# Reading an antibody interface, swap by swap

The target is an HTH araC/xylS-type domain-containing protein from Mycobacterium.

Target sequence (residues written without a prefix): MRDGNVFTDVIAANPGANHSVKSLAAQASLSTRQLTRLFQAELGTTPARYVEMVCIDAARAALDAGRSVADTARLAGFGSPGTLRRVFIAHLGVSPKTYRDRFRTAAR

Starting antibody Fv (heavy chain H: and light chain L:, each numbered sequentially): VH: QVQLVQSGAEVKKPGASVKVSCKASGYSISKLLIHWVRQAPGQRLEWMGWIGPGGDDTKYSQKFQGRVTITRDTSASTAYMELSSLRSEDTAVYYCAGLSYYSYYYYPRDYWGQGTLVTVSS VL: DIQMTQSPSTLSASVGDRVTITCRASQSIRYYLAWYQQKPGKAPKLLIYDISMLQSGVPSRFSGSGSGTEFTLTISSLQPDDFATYYCQQTYSEYWTFGQGTKVEIK

Predicted structure:
Amino acid sequence: MRDGNVFTDVIAANPGANHSVKSLAAQASLSTRQLTRLFQAELGTTPARYVEMVCIDAARAALDAGRSVADTARLAGFGSPGTLRRVFIAHLGVSPKTYRDRFRTAAR
Amino acid sequence: QVQLVQSGAEVKKPGASVKVSCKASGYSISKLLIHWVRQAPGQRLEWMGWIGPGGDDTKYSQKFQGRVTITRDTSASTAYMELSSLRSEDTAVYYCAGLSYYSYYYYPRDYWGQGTLVTVSS
Amino acid sequence: DIQMTQSPSTLSASVGDRVTITCRASQSIRYYLAWYQQKPGKAPKLLIYDISMLQSGVPSRFSGSGSGTEFTLTISSLQPDDFATYYCQQTYSEYWTFGQGTKVEIK
């Protein structure tokens, strides 16, 4: 388990599922403090940021495949286009629409 | 090494506009989210707005909406902040700041310009 | 806009003291909370992001904690180099906001 860890597989298999820090800790039989230390030590990030990063990867893949922003939000576990937009901008500095219009064209 | 170098101090009259430049070196400006923050003498930091790495996405603080424009010129590796209809209360040091989101497997890194004093006086 | 309120506005402490600064958001900002340090005449410097993650090169005497709407910056043993103004910032919304700042004065 190098850059991918078991949590990556769990989250990626079900981006729409509840992946709260508490939920992930329970699945691993760890306290939330233990889980956070594990993520910091092994992945260099927090569980909350990590979940969103995996969901953003799923969203980028859906947009690259030509999915609408609305479909992408649902498929990647964001619940709404508004939430997808907020998180996309927070992590990438571009809106999902801008990403789809610019990077889909470049990827052709 | 990433550096942000801002244009020099300016003195303006009320009603004028100012355009402050922020030149990036050591890193592609197209990979930085650029935001602008000002600070009047002895006062708090005020966020003014940001422009995304692609240059198509901007957001401005509601306080400055309608008066501020943030742009960039990738070929010149330079970002700009233009503030119009200047008032004496706009006297402040204006900072550009860059955030690197090159890969979301890396932590954000902040880069700051040295600041540009803009003085608005009659 | 999401309001960020810091407490106290000014704090005087001696070298070696434990210093605690609080920041309250007007609504949940989840983990999108950063702390900046600013010394007179200088640009701000990022200390902590994601509530508790220390930026590279920041001394381990700095720590952050909190969740949702309530956040704390702690300096476990104040040093002369820590004389500065500290700002919290949220980037949860597209409209970023700073707290009003906390000036730490060394007695």

All structures and outcomes here are computed predictions, and none has been checked by experiment.

## Alanine in place of H:Asp57

What happens when this CDR-H2 aspartate shrinks to alanine? The variant ranks worse than the starting design, which remains the current lead. The aspartate hydrogen-bonds to Thr98 and to the side chain and backbone of Ser95. Alanine's methyl group cannot do that, and the model finds no reliable pose, suggesting that these bonds help seat the antibody.

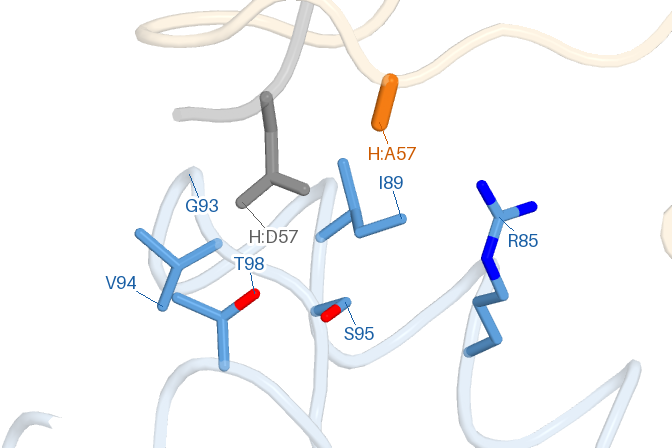
Alanine in place of H:Asp57 near Ser95 and Thr98, with the old side chain gray, the new one orange and target residues blue. Throughout, dashed lines are the polar contacts of just the one model drawn; only those that persist from model to model count as bonds in the text.

## Methionine in place of H:Leu33, phenylalanine in place of H:Gly54

How do these hydrophobic swaps in CDR-H1 and CDR-H2 fare? Predicted binding is stronger, and the variant becomes the current lead. H:Phe54 keeps glycine's backbone hydrogen bond to Arg102 and also rests against Phe103. H:Met33 grazes Gly93, as leucine did, and now Ile89 too. The added aromatic contact may help, but neither swap is tested alone.

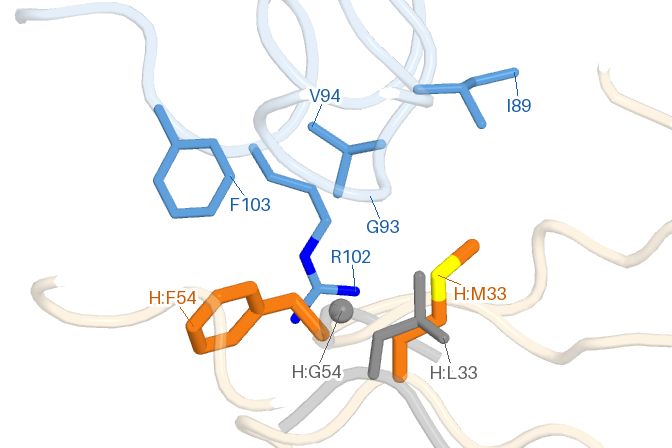
Methionine in place of H:Leu33 and phenylalanine in place of H:Gly54, with Ile89, Gly93, Arg102 and Phe103.

## Valine in place of H:Trp50, phenylalanine in place of H:Tyr106

What comes of trimming aromatics in CDR-H2 and CDR-H3? The variant is predicted to bind worse and is dropped. Tryptophan's broad ring lies against Ile89, whereas valine makes no lasting contact. H:Phe106 reaches Thr45 and Tyr50, where tyrosine had no steady partner, but H:Phe54 and H:Asp57 lose their bonds to Arg102 and the Ser95 backbone, respectively.

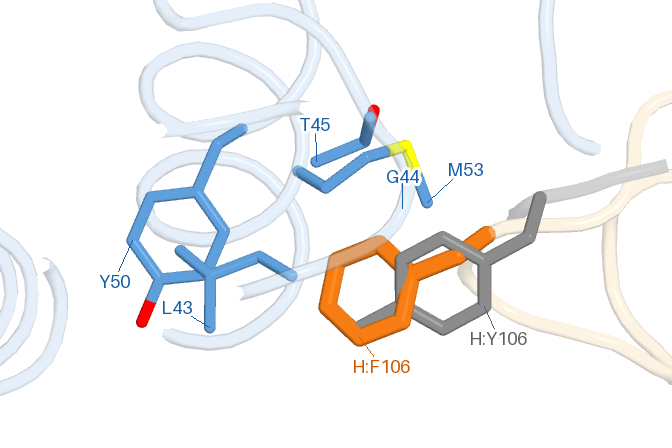
Phenylalanine in place of H:Tyr106, with Thr45 and Tyr50.

## Phenylalanine in place of H:Tyr106

And if only the tyrosine's hydroxyl is removed? The variant ranks about the same, so the current lead stands. The ring merely brushes Arg49, and the hydroxyl appears dispensable. This points to the loss of H:Trp50 as the likely cause of the previous setback.

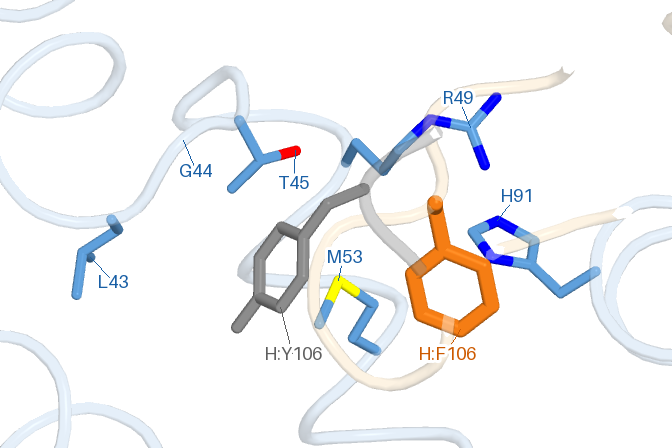
Phenylalanine in place of H:Tyr106, with Thr45, Arg49 and Met53.

## Asparagine in place of H:Phe54, phenylalanine in place of L:Tyr31, tryptophan in place of L:Tyr92

What follows from changing aromatics in CDR-H2, CDR-L1 and CDR-L3 together? Predicted affinity is far lower, and all are discarded. H:Asn54 loses Arg102 and Phe103. L:Tyr31 lay along Ala48, Arg49 and Glu52, hydrogen-bonding to Glu52 and His91; phenylalanine, lacking the hydroxyl, keeps only Ala48. L:Trp92 leaves Arg86 for Phe78, Gly79 and Thr83. The whole pose shifts, and no single swap can be blamed.

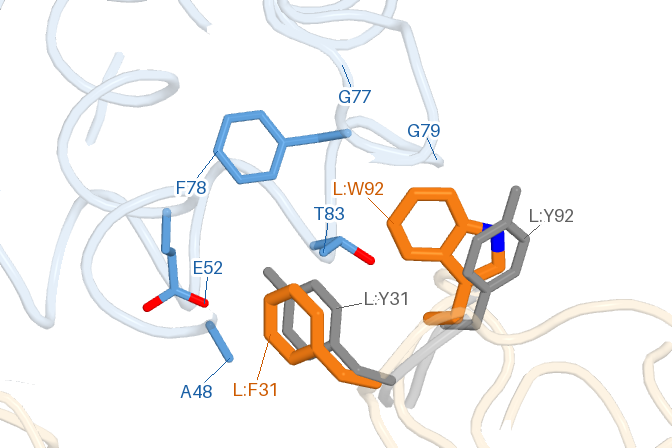
Phenylalanine in place of L:Tyr31 and tryptophan in place of L:Tyr92 near Ala48, Glu52, Phe78 and Thr83, with the old binder overlaid on the new pose.

## Lysine in place of L:Glu94

How does reversing this CDR-L3 charge play out? The variant ranks far worse and is set aside. Glutamate forms a salt bridge with Arg85 and also touches Ile89. With lysine, no trustworthy pose emerges, probably because attraction to Arg85 turns into repulsion.

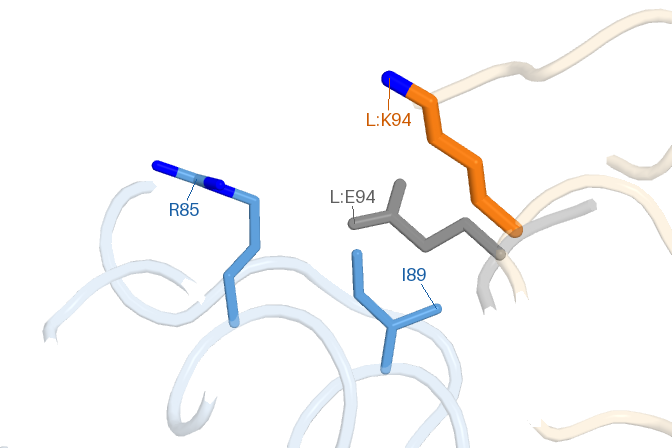
Lysine in place of L:Glu94, with Arg85 and Ile89.

## Isoleucine in place of L:Ser52

What does a larger, nonpolar side chain do here in CDR-L2? Predicted affinity is higher, making this the current lead. Serine only skims Gln40, while isoleucine fits against both Gln40 and Thr46. Even polar residues offer carbon surfaces, and covering them plausibly explains the gain. H:Met33 also settles against Gly93.

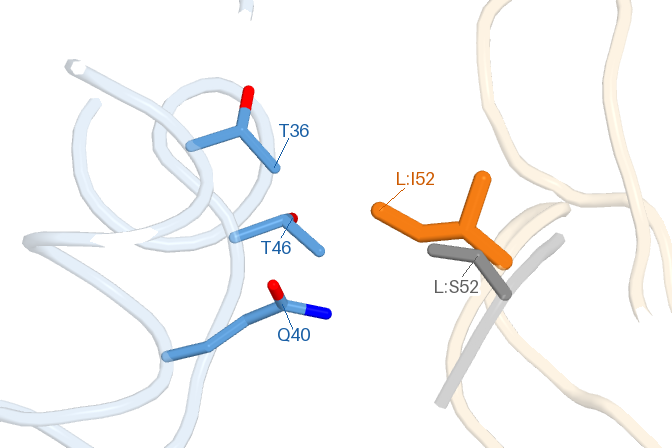
Isoleucine in place of L:Ser52, with Gln40 and Thr46.

## Arginine in place of H:Lys59

Does it matter which positive residue occupies this CDR-H2 site? The ranking is essentially unchanged, and lysine stays. Either side chain puts a positive charge near Arg85, so any repulsion presumably persists. A new backbone hydrogen bond from H:Tyr105 to Thr45 brings no evident benefit.

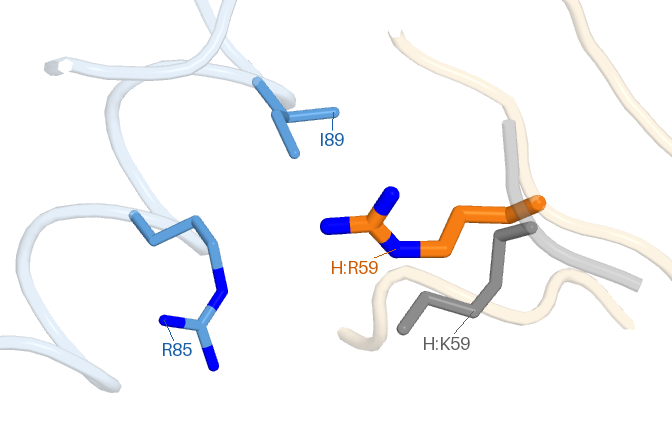
Arginine in place of H:Lys59, with Arg85 and Ile89.

## Lysine in place of H:Tyr105, leucine in place of L:Tyr31, histidine in place of L:Tyr32

What if these CDR-H3 and CDR-L1 tyrosines all go? Predicted binding is much weaker, and the current lead holds. H:Tyr105 contacted Met53, both light-chain tyrosines hydrogen-bonded to Glu52 and His91, and L:Tyr32 covered Ala90. The variant cannot be placed with confidence. Losing that polar network is a plausible cause, though the swaps are not separated.

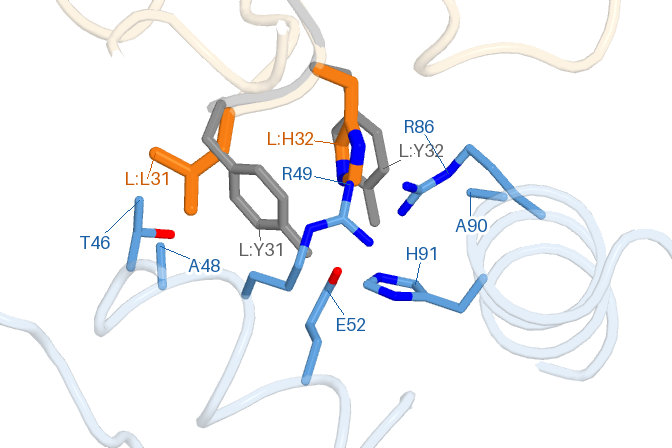
Leucine in place of L:Tyr31 and histidine in place of L:Tyr32 near Glu52, Ala90 and His91, with the variant overlaid on the earlier pose.

## Glutamine in place of H:Gly52

How does adding a polar side chain to CDR-H2 turn out? The variant ranks worse, so glycine stays. Glycine hardly meets Gly93, whereas glutamine hydrogen-bonds to Thr98 and the Ser95 backbone. However, H:Asp57 loses its Thr98 bond, H:Phe54 its Arg102 bond, and H:Tyr104 its contact with Met53. The newcomer seems to compete with existing interactions.

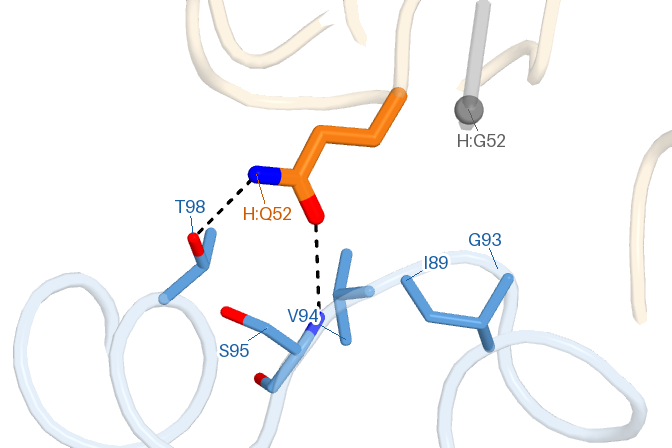
Glutamine in place of H:Gly52, with Gly93, Ser95 and Thr98.

## Isoleucine in place of H:Pro53, proline in place of H:Tyr104, arginine in place of H:Tyr105

What results from remodelling CDR-H2 and CDR-H3 together? This variant is predicted to bind better and takes over as the current lead. H:Ile53 keeps proline's contacts with Gly93 and Val94 and adds a backbone-to-backbone hydrogen bond with Gly93; unlike proline, it has an amide hydrogen to donate.

H:Pro104 gives up tyrosine's bonds to the target's Asp57 and Arg60, but stays against Met53 and Leu92 and bonds to His91 through its backbone. H:Arg105 retains Met53, lies along Leu43 and bonds to that residue's backbone, while its own backbone bonds to Thr45. These backbone interactions may outweigh the losses, but the credit belongs to the set.

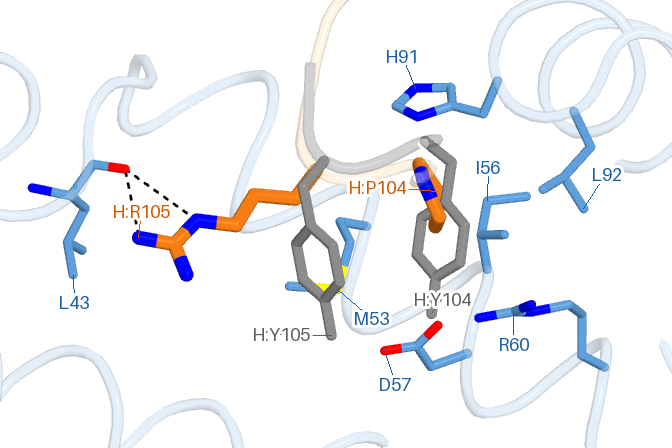
Proline in place of H:Tyr104 and arginine in place of H:Tyr105, with the target's Leu43, Met53, Asp57, Arg60, His91 and Leu92.

## Histidine in place of H:Ile53, aspartate in place of H:Ser103, phenylalanine in place of H:Tyr107

Where do these further CDR-H2 and CDR-H3 swaps leave the design? Predicted affinity is about level, and none is kept. Histidine reproduces isoleucine's contacts with Gly93 and Val94, including the backbone bond. Neither residue at H:103 engages the target steadily, and H:Phe107 presses closer to Arg49 than tyrosine did, without apparent net gain.

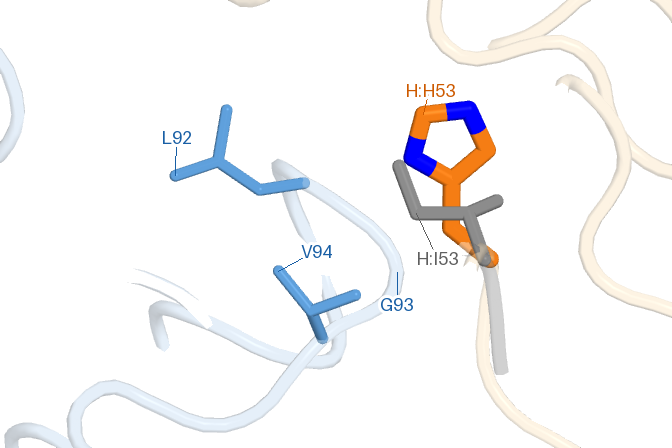
Histidine in place of H:Ile53, with Gly93 and Val94.

## Alanine in place of H:Ile53

What about a small side chain at the same site? Predicted binding is weaker, and isoleucine stays. The backbone bond to Gly93 survives, but the snug fit against Gly93 and Val94 does not. H:Asp57, H:Pro104 and H:Arg105 also lose hydrogen bonds. Proline, isoleucine and histidine all cover this target loop, so side-chain bulk appears to matter.

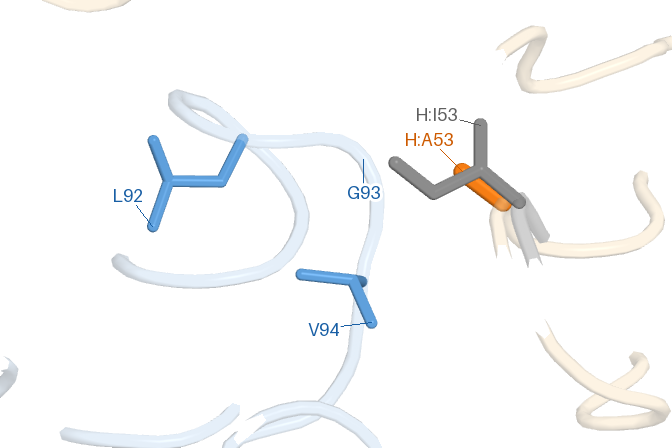
Alanine in place of H:Ile53, with Gly93 and Val94.

## Tyrosine in place of H:Gly55

How does a ring fare at this CDR-H2 glycine? The variant ranks far worse and is discarded. Glycine only grazes Thr98; tyrosine leans on Arg102 and bonds to it through its backbone. But the pose shifts, and H:Ile53 loses its hold on Gly93 and Val94. The loop may need glycine's small size or flexibility.

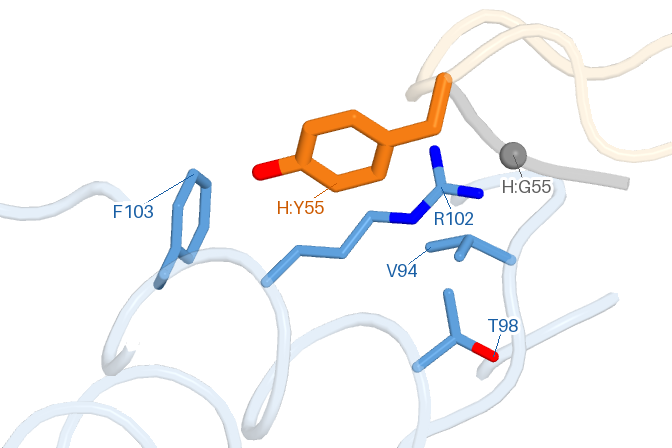
Tyrosine in place of H:Gly55, with Val94, Thr98 and Arg102.

## Aspartate in place of H:Gly55, alanine in place of H:Tyr106

What do an acid in CDR-H2 and a shorter side chain in CDR-H3 bring? Predicted affinity is lower, so neither is adopted. H:Asp55 finds no stable partner, and H:Asp56 takes over the Ser95 bonds from H:Asp57. H:Ala106 loses tyrosine's contact with Gly44 and just brushes Arg49. The rearrangement fits a preference for glycine at H:55, though either swap could be responsible.

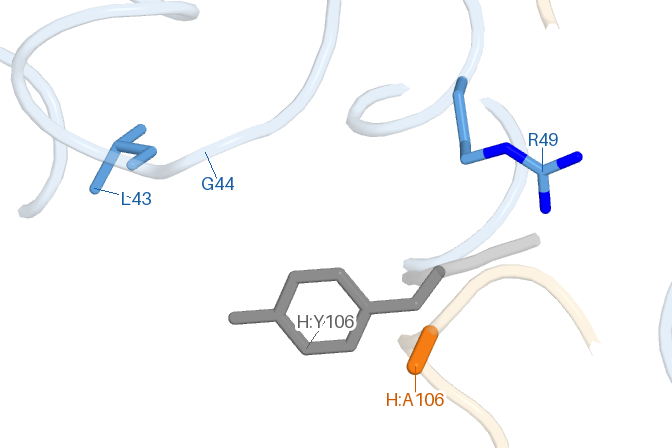
Alanine in place of H:Tyr106, with Gly44 and Arg49.

## Lysine in place of H:Asp57, asparagine in place of L:Asp50

What happens without these acids in CDR-H2 and CDR-L2? The variant is predicted to bind much worse, and the current lead remains. No dependable pose is found. Lysine cannot accept aspartate's hydrogen bonds from Ser95 and Thr98, and neutral asparagine cannot form the salt bridge to Arg49. Either loss could matter, and the first echoes the alanine result at H:57.

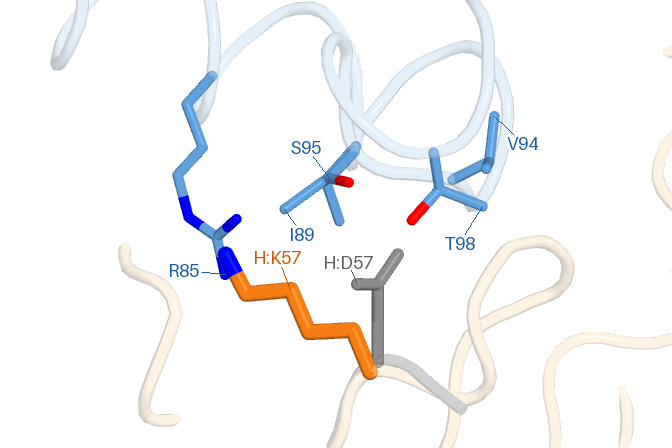
Lysine in place of H:Asp57 near Ser95 and Thr98, with the variant overlaid on the earlier pose.

## Valine in place of H:Pro104, glutamine in place of L:Tyr32

How do these ring-free replacements in CDR-H3 and CDR-L1 compare? They rank worse and are not kept. Valine loses proline's contacts with Met53, His91 and Leu92. Glutamine bonds to Arg86, abandoning tyrosine's partners Glu52 and Ala90. Both vacate established sites, so either may account for the decline.

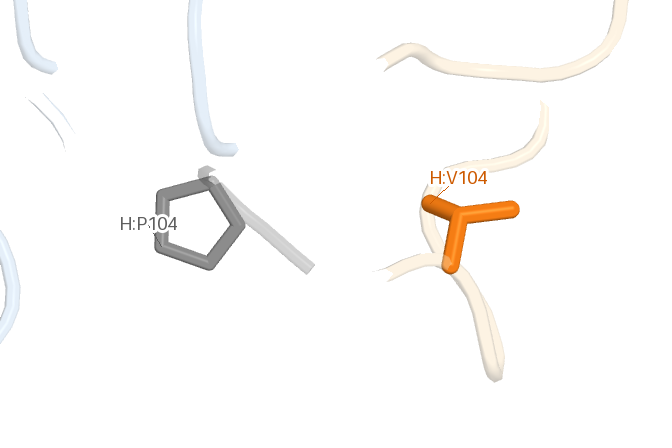
Valine in place of H:Pro104, with the old binder overlaid on the new pose and no target residue near enough to draw.

## Tyrosine in place of L:Asp50

What does exchanging this CDR-L2 charge for a ring do? Predicted binding is weaker, so aspartate stays. Tyrosine lies against Arg49 and His91 and hydrogen-bonds to His91 and the Ala90 backbone. Yet the Arg49 salt bridge disappears, as do the H:Pro104 bond to His91 and the H:Asp57 bond to the Ser95 backbone. The new contacts apparently fail to compensate.

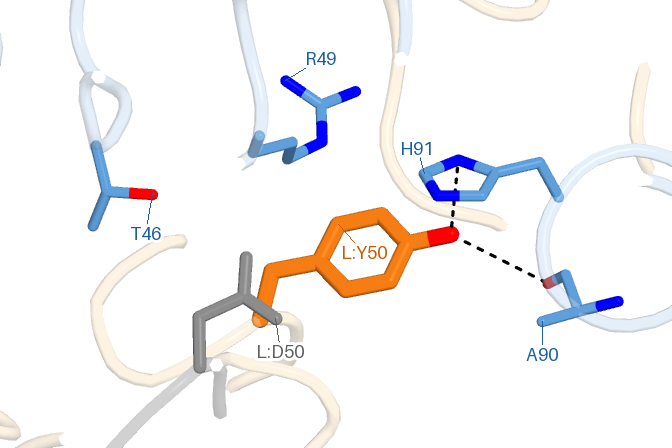
Tyrosine in place of L:Asp50, with Arg49, Ala90 and His91.

## The resulting design

The best design overall carries H:Met33, H:Ile53, H:Phe54, H:Pro104, H:Arg105 and L:Ile52. It ranks far better than the start, and its interface is modelled with confidence.

Final sequence: VH: QVQLVQSGAEVKKPGASVKVSCKASGYSISKLMIHWVRQAPGQRLEWMGWIGIFGDDTKYSQKFQGRVTITRDTSASTAYMELSSLRSEDTAVYYCAGLSYYSPRYYPRDYWGQGTLVTVSS VL: DIQMTQSPSTLSASVGDRVTITCRASQSIRYYLAWYQQKPGKAPKLLIYDIIMLQSGVPSRFSGSGSGTEFTLTISSLQPDDFATYYCQQTYSEYWTFGQGTKVEIK

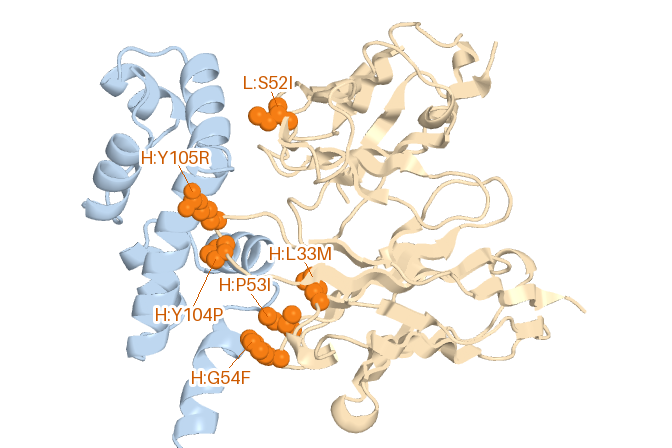
The final complex, with the target pale blue, the binder pale orange and side chains that differ from the start as orange spheres.

## What this target wants from a binder

The predictions favor acids at three anchors: H:Asp57 for Ser95 and Thr98, L:Glu94 for Arg85, and L:Asp50 for Arg49. They also favor shape-filling side chains: H:Trp50 against Ile89, isoleucine or similar bulk at H:53 over Gly93 and Val94, and L:Ile52 against Gln40 and Thr46.

On evidence from combined swaps only, they favor H:Phe54 beside Arg102, H:Pro104 and H:Arg105 around Met53, and tyrosines at L:31 and L:32 offering hydroxyls to Glu52.

They argue against removing or reversing the anchoring charges, shrinking H:50 or H:53, and adding side chains at H:Gly52 or H:Gly55. Here, a new contact tends not to pay when it displaces established ones.